User: My target is the bacterial phosphocarrier protein HPr: MAERSVQIVNKHGLHARPAAEVVKAASRFKADITICRDDLEVNGKSIMGVMMLAAEFGATITLRATGPDADDALEALTTLVASRFGEA

My starting nanobody is: ELQLVESGGGLVQAGGSLTVSCAASGRTFSIIVMGWSRQAPGKERELVAVIDNDGDTGYADTVKGRFTISRDNAKNTLYLQMNSLKPEDTAMYYCAARPRGSRGQVYWGQGTQVTVSG

Computed backbone of the complex, before any changes:
């Protein structure tokens, strides 16, 4: 199991479009991916789960991955968050 | 504080329809996402539908096309319209909401029971 915390840096946060990008990126990997905000843990491959995090600008989320490609999955998701999901 | 109270559950025949409601009170202005979860006996709670402030929705594959989430902001009420109900939809249905800025907590209601008989 690998783990990394990242901060949301796009203006509008983790709304439906960025949530879809997270799911798309996470679904390319075999690893089980869990995304956590405070007391909520969600399946990173579930659009509903990721939307329910509702992580706003400046919020910290924790990425957890378990599986053969866990480190690659965390790197991809970290890069996606850092790129602001292609938003401002 | 945010409070959520579900209602509208009951017994319904397979193939039938039912609407459950969730009345929100307290700091409802700060809610940024709402959703419905369900928990069948002996199973883990699962999200079935989510709606955000922009009105965008997400559904579990098992209910897509049969369930519709909606909200009435004037009444601070969340709805789940359930059509073509199946016995496997039998569960306690819980309303969930996440307010802006407050510790990031998800608030849950007490649940309303939906029972689908074949």
């Amino acid at each position: 199991m690998a783990e990394r915390s990242v901060q949301i840096v796009n203006k509008h946060g983790l709304h439906a479009r960025p949530a879809a990008e997270v799911v798309k990126a996470a679904s390319r990997f075999k690893a089980d991916i869990t995304i956590c905000r405070d007391d909520l843990e969600v399946n990173g491959k579930s659009i509903m789960g990721v939307m329910m995090l509702a992580a706003e600008f400046g919020a910290t989320i924790t990425l957890r991955a378990t599986g053969p490609d866990a480190d690659d999955a965390l790197e991809a998701l970290t890069t996606l968050v850092a790129s602001r999901f292609g938003e401002a | 504080e945010l409070q959520l109270v579900e209602s509208g559950g009951g017994l319904v025949q397979a193939g039938g329809s039912l609407t459950v409601s969730c009345a929100a009170s307290g700091r409802t202005f700060s809610i940024i996402v709402m959703g419905w979860s369900r928990q069948a006996p002996g199973k883990e709670r699962e999200l079935v539908a989510v709606i955000d402030n922009d009105g965008d929705t997400g559904y579990a594959d098992t209910v897509k096309g049969r369930f519709t989430i909606s909200r009435d902001n004037a009444k601070n009420t969340l709805y789940l319209q359930m059509n073509s109900l199946k016995p496997e939809d039998t569960a306690m249905y819980y309303c969930a909401a996440r307010p802006r800025g407050s510790r990031g907590q998800v608030y849950w209601g007490q649940g309303t029971q939906v029972t689908v008989s074949g």

Where do they meet?

Advisor: Numbering each chain sequentially, the nanobody's Val33, Leu47, Val50 and Asp52 cover a hydrophobic helical patch formed by HPr's Met48, Met51 and Met52. Its CDR3 loop reaches a charged rim of HPr's Arg37, Asp38 and Glu56. All structures and effects on binding here are computed, not measured.

User: What do the nanobody swaps Tyr59→Asp and Val106→Leu do?

Advisor: Predicted stability is essentially unchanged, so the starting design stays. Position 59 in CDR2 only grazes HPr's Met48 either way, and in CDR3 leucine rests on HPr's Leu40 as valine does.

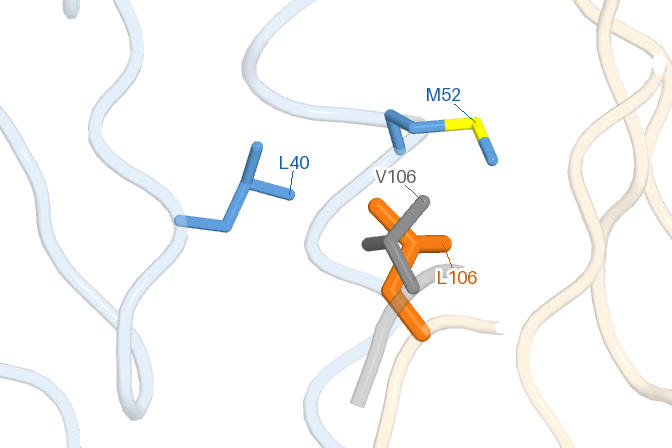
Val106→Leu near HPr's Leu40 and Met52, with the old side chain gray, the new one orange and target residues blue. In every panel, a dashed line is a polar contact in that particular model; some don't hold up in repeat predictions, and the text doesn't count them.

User: And Asp54→Phe with Gly58→Ala?

Advisor: The pair is predicted to stabilize the complex greatly, making this the best design so far. In CDR2, Asp54 has no steady partner, whereas Phe54 lies against HPr's His12 and His15, whose rings suit an aromatic neighbor. Gly58 skims HPr's Met48 and Met51, while alanine's methyl group reaches HPr's Ile47. These gains apparently outweigh lost contacts from Val33 and Ala60 to HPr's Ala54 and Met48.

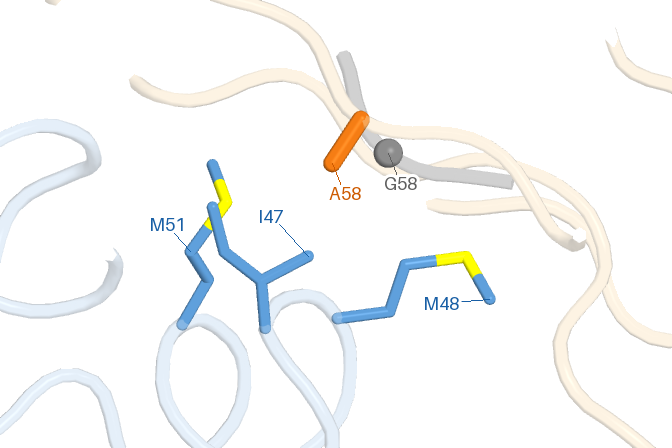
Gly58→Ala beside HPr's Ile47, Met48 and Met51.

User: How about Arg98→Tyr and Gly101→Lys?

Advisor: They are predicted to destabilize the complex severely and are dropped. In CDR3, Arg98 forms a salt bridge with HPr's Asp38 and a hydrogen bond to its Met52 backbone, while Gly101's backbone bonds to HPr's Arg37 and Glu56. Tyrosine makes only glancing contacts and lysine nothing steady, so that polar network disappears.

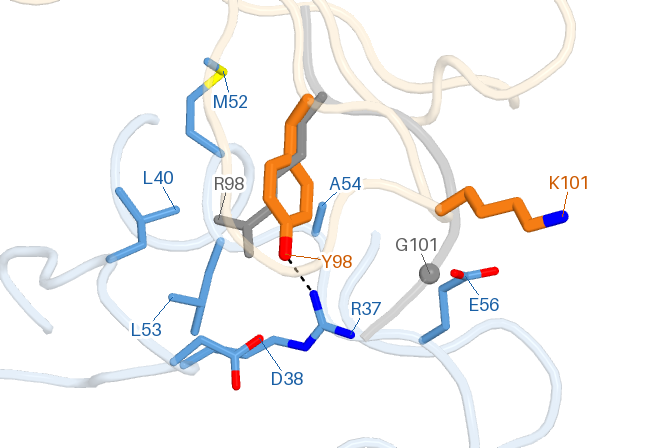
Arg98→Tyr and Gly101→Lys with HPr residues including Arg37, Asp38, Met52 and Glu56.

User: What does Val33→Ile do?

Advisor: It is predicted to destabilize the complex, so valine stays. This CDR1 residue already touches HPr's Met52, and isoleucine reaches its Met51 too. The space may simply fit the smaller side chain better.

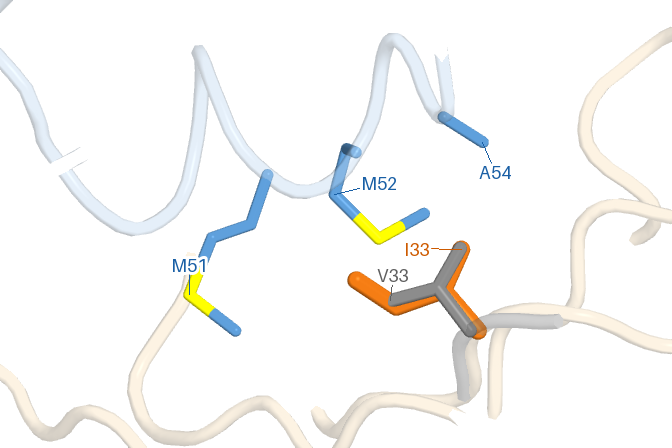
Val33→Ile beside HPr's Met51, Met52 and Ala54.

User: And Ile32→Val with Ala58→Leu?

Advisor: Strong destabilization is predicted, and neither is kept. Shortening Ile32 in CDR1 loses contact with HPr's Glu56 and most contact with its Ala54. Leu58 touches HPr's Met51 as well as Ile47 but may crowd them. Either swap could be responsible.

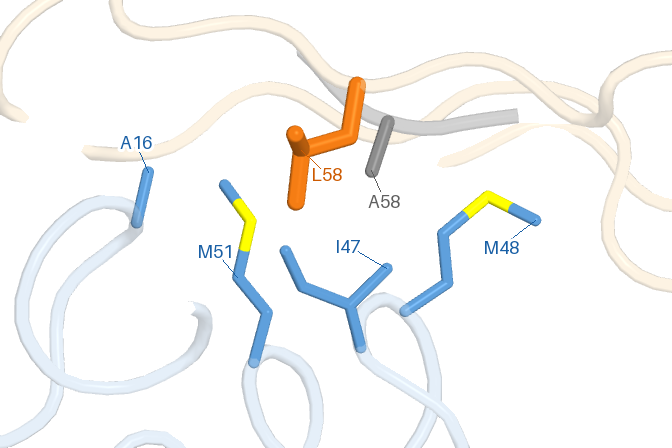
Ala58→Leu among HPr's Ala16, Ile47, Met48 and Met51.

User: What about Ile32→Leu with Gly104→Ser?

Advisor: This design is predicted to destabilize the complex and is set aside. Leucine loses isoleucine's hold on HPr's Ala54 and Glu56, suggesting that shape matters even at equal size. In CDR3, Ser104 gives up glycine's faint touch on HPr's Asp38, and Arg100 and Gly101 lose their bonds to HPr's Glu56.

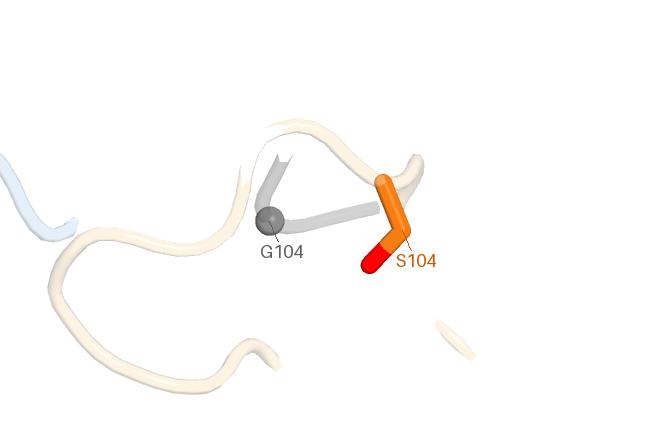
Gly104→Ser, with no HPr residue close enough to draw.

User: What happens with Ala58→Gly alone?

Advisor: The complex is predicted to be far less stable, so alanine remains. Glycine trades packing against HPr's Ile47 for light contact with its Met48 and Met51. This isolates the value of one methyl group, which probably fills a small gap and may also stiffen the backbone.

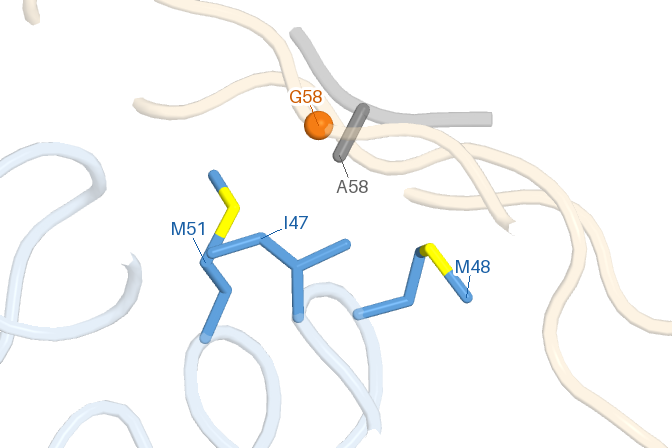
Ala58→Gly beside HPr's Ile47, Met48 and Met51.

User: And Val33→Met with Ala58→Trp?

Advisor: Together they are predicted to destabilize the complex greatly and are discarded. Val33 and Ala58 sit against HPr's Met52 and Ile47, respectively. Bulkier replacements may not fit, but the variant cannot be placed reliably on HPr, so its contacts are unknown.

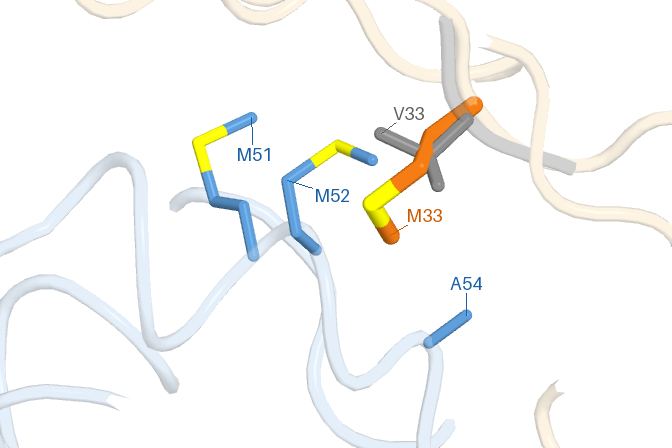
Val33→Met laid onto the earlier design's pose, near HPr's Met51, Met52 and Ala54.

User: How do Asp52→Leu and Phe54→Gly fare?

Advisor: Predicted stability falls, so neither carries forward. In CDR2, Leu52 keeps contact with HPr's Met51 and adds its His15, but cannot make aspartate's hydrogen bond to HPr's Ala16 backbone. Gly54 abandons both target histidines. New hydrogen bonds from the nanobody's Asp56 to HPr's His15 and Ala16 apparently cannot compensate.

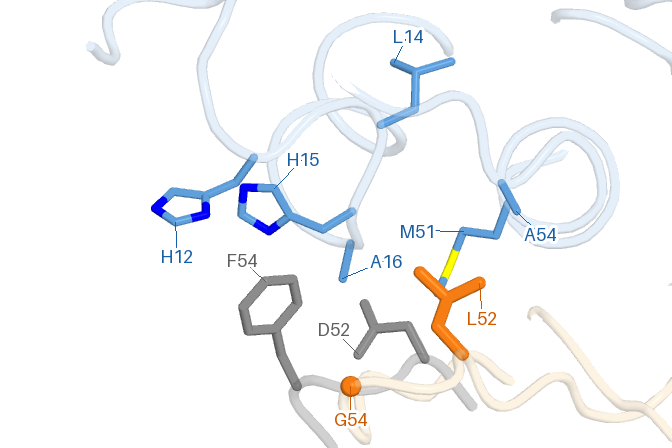
Asp52→Leu and Phe54→Gly with HPr residues including His12, His15, Ala16 and Met51.

User: What about Val33→Leu?

Advisor: Leucine is predicted to destabilize the complex, so valine stays. Like isoleucine, it touches HPr's Met51 as well as Met52, and here Arg100 loses its salt bridge to HPr's Glu56. Extra bulk again seems to disturb the fit.

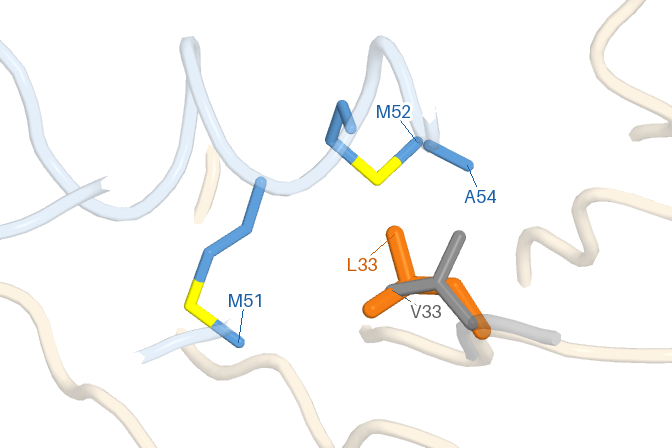
Val33→Leu beside HPr's Met51, Met52 and Ala54.

User: And Phe54→Asp with Ser102→Pro?

Advisor: A large predicted destabilization rules this design out. Asp54 loses the packing against HPr's His12 and His15, while position 102 in CDR3 still only brushes HPr's Arg37 and Asp38. The missing ring is the likelier cause, though proline could also strain the loop.

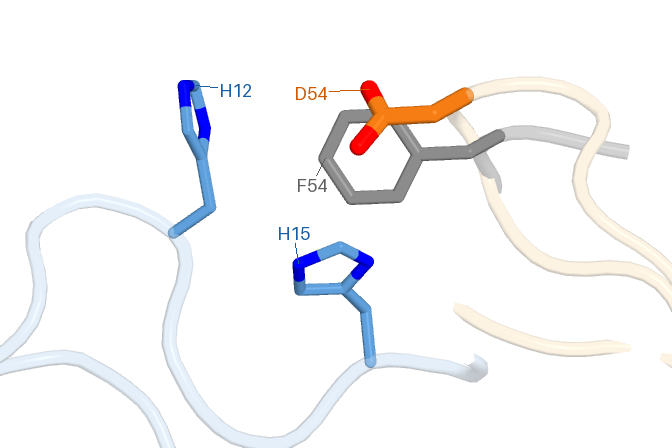
Phe54→Asp beside HPr's His12 and His15.

User: What do Ala58→Phe and Ser102→Tyr do?

Advisor: They are predicted to destabilize the complex and are dropped. Phe58 spreads beyond HPr's Ile47 onto its Ala16, Met48 and Met51, while Tyr102 stays as peripheral as serine. The added contacts do not explain the loss, though crowding might.

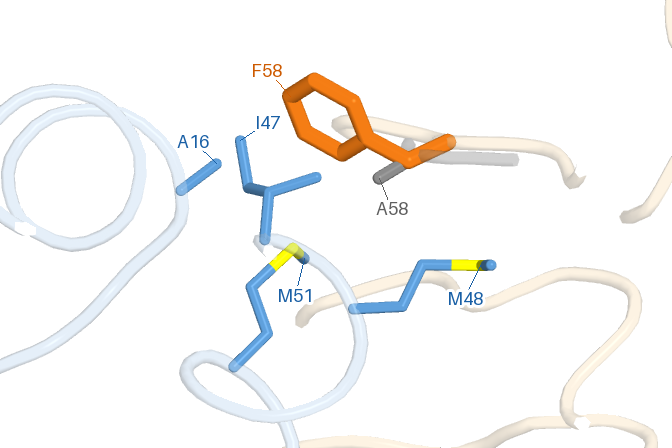
Ala58→Phe among HPr's Ala16, Ile47, Met48 and Met51.

User: How about Ala96→Phe with Gly104→Ser?

Advisor: This pair is predicted to stabilize the complex and becomes the best design so far. In CDR3, Ala96 hardly reaches HPr's Met52, but Phe96 presses against it. The nanobody's framework Trp108 joins in as its Val50 loses that contact. Methionine's flexible, sulfur-bearing chain suits aromatic rings. Ser104 only skims HPr's Arg37 and Asp38, so phenylalanine is the more plausible contributor, though the two swaps are not separated.

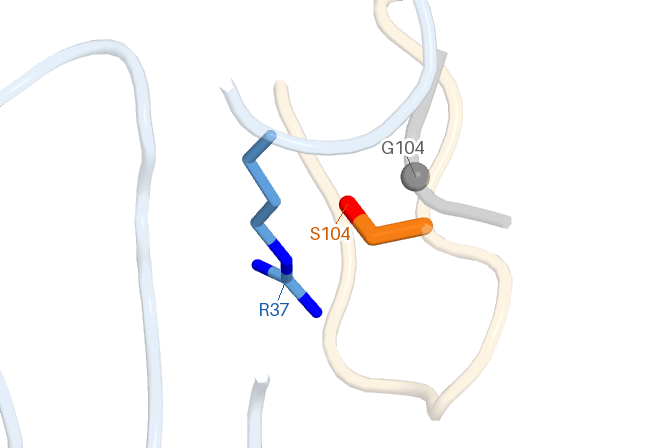
Gly104→Ser near HPr's Arg37.

User: And Gln105→Arg?

Advisor: Arginine is predicted to stabilize the complex, so it joins the best design so far. Neither side chain at this CDR3 position touches HPr steadily, so the contacts do not explain the gain. Longer-range attraction to acidic target residues is one possibility.

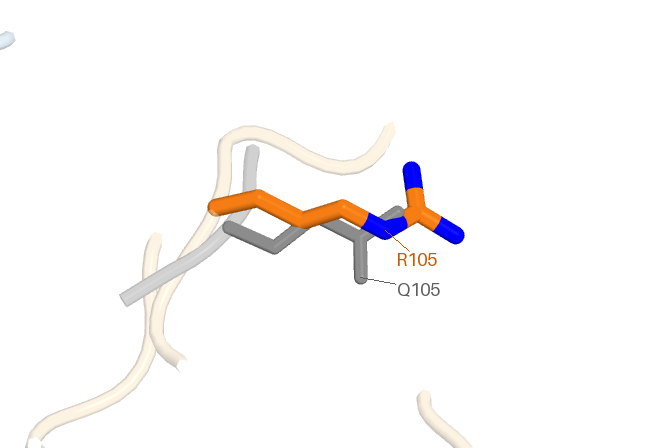
Gln105→Arg, with no HPr residue near enough to show.

User: What about Phe54→Asp with Ser104→Phe?

Advisor: Predicted stability drops sharply, and both are rejected. Phe104 gains packing against HPr's Arg37, Asp38, Leu40 and Leu53, but Asp54 retains only a trace of contact with HPr's His15. The nanobody's Arg98 also switches its salt bridge from HPr's Asp38 to Glu56, and Arg100 loses its own.

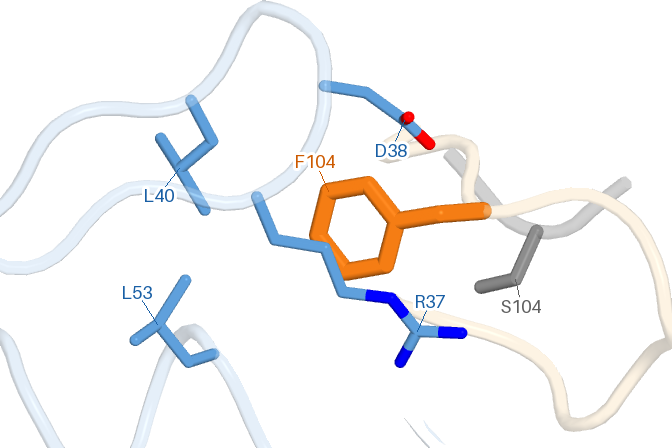
Ser104→Phe among HPr's Arg37, Asp38, Leu40 and Leu53.

User: And Ile32→Arg with Phe96→Ala?

Advisor: The combination is predicted to destabilize the complex and is not kept. Where Ile32 leans on HPr's Ala54, arginine hydrogen-bonds to the target backbone at His12 and Ala54 and touches Glu56. However, Arg100 loses its salt bridge to that glutamate, and both position 96 and Trp108 lose their packing against HPr's Met52.

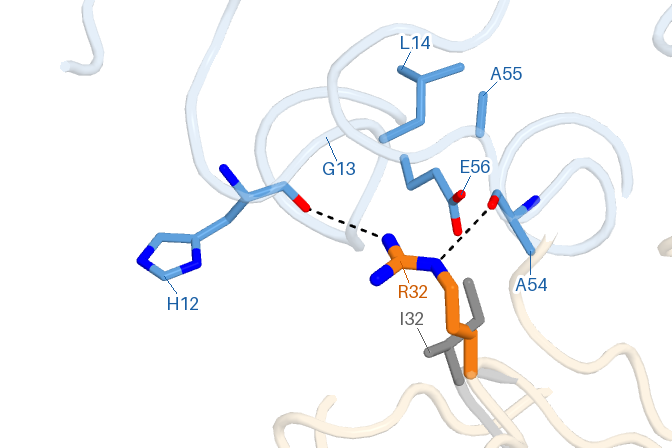
Ile32→Arg with HPr residues including His12, Ala54 and Glu56.

User: How does Phe54→Gly with Phe96→Ala fare?

Advisor: It is predicted to destabilize the complex greatly, so both phenylalanines stay. Aromatic packing vanishes from HPr's His12, His15 and Met52. The nanobody's Val50 and Ala58 regain contact with HPr's Met52 and Ile47, apparently a poor substitute.

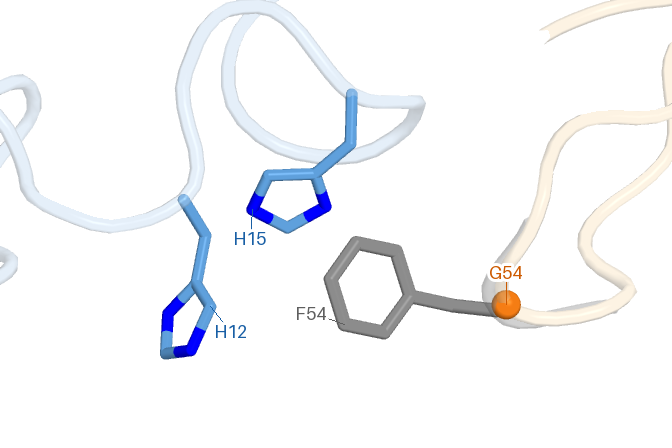
Phe54→Gly beside HPr's His12 and His15.

User: Which design is best overall?

Advisor: The one carrying Asp54→Phe, Gly58→Ala, Ala96→Phe, Gly104→Ser and Gln105→Arg, whose complex is predicted to be far more stable than the starting one: ELQLVESGGGLVQAGGSLTVSCAASGRTFSIIVMGWSRQAPGKERELVAVIDNFGDTAYADTVKGRFTISRDNAKNTLYLQMNSLKPEDTAMYYCFARPRGSRSRVYWGQGTQVTVSG

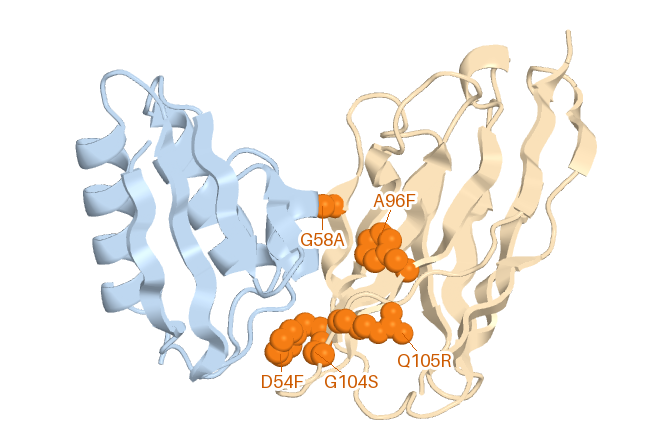
The whole final complex, with HPr pale blue, the nanobody pale orange and side chains that differ from the start as orange spheres.

User: So what does HPr want from a binder?

Advisor: The predictions favor aromatic rings at nanobody positions 54 and 96, facing HPr's histidine pair and Met52, although neither position is ever changed alone. They favor small hydrophobic residues against the helical patch: valine at 33 and alanine at 58, even though alanine's contact with HPr's Ile47 is not steady in the final model.

At the rim, the favored design keeps Ile32 against HPr's Ala54, Arg98 paired with HPr's Asp38, and Arg100 and the Gly101 backbone bonded to HPr's Glu56. Arg105 helps without steady contact.

The predictions disfavor enlarging position 33 or putting glycine at 58, along with designs that add bulk at 58, remove either ring or break the rim's salt bridges. Touching more of HPr does not by itself improve predicted binding.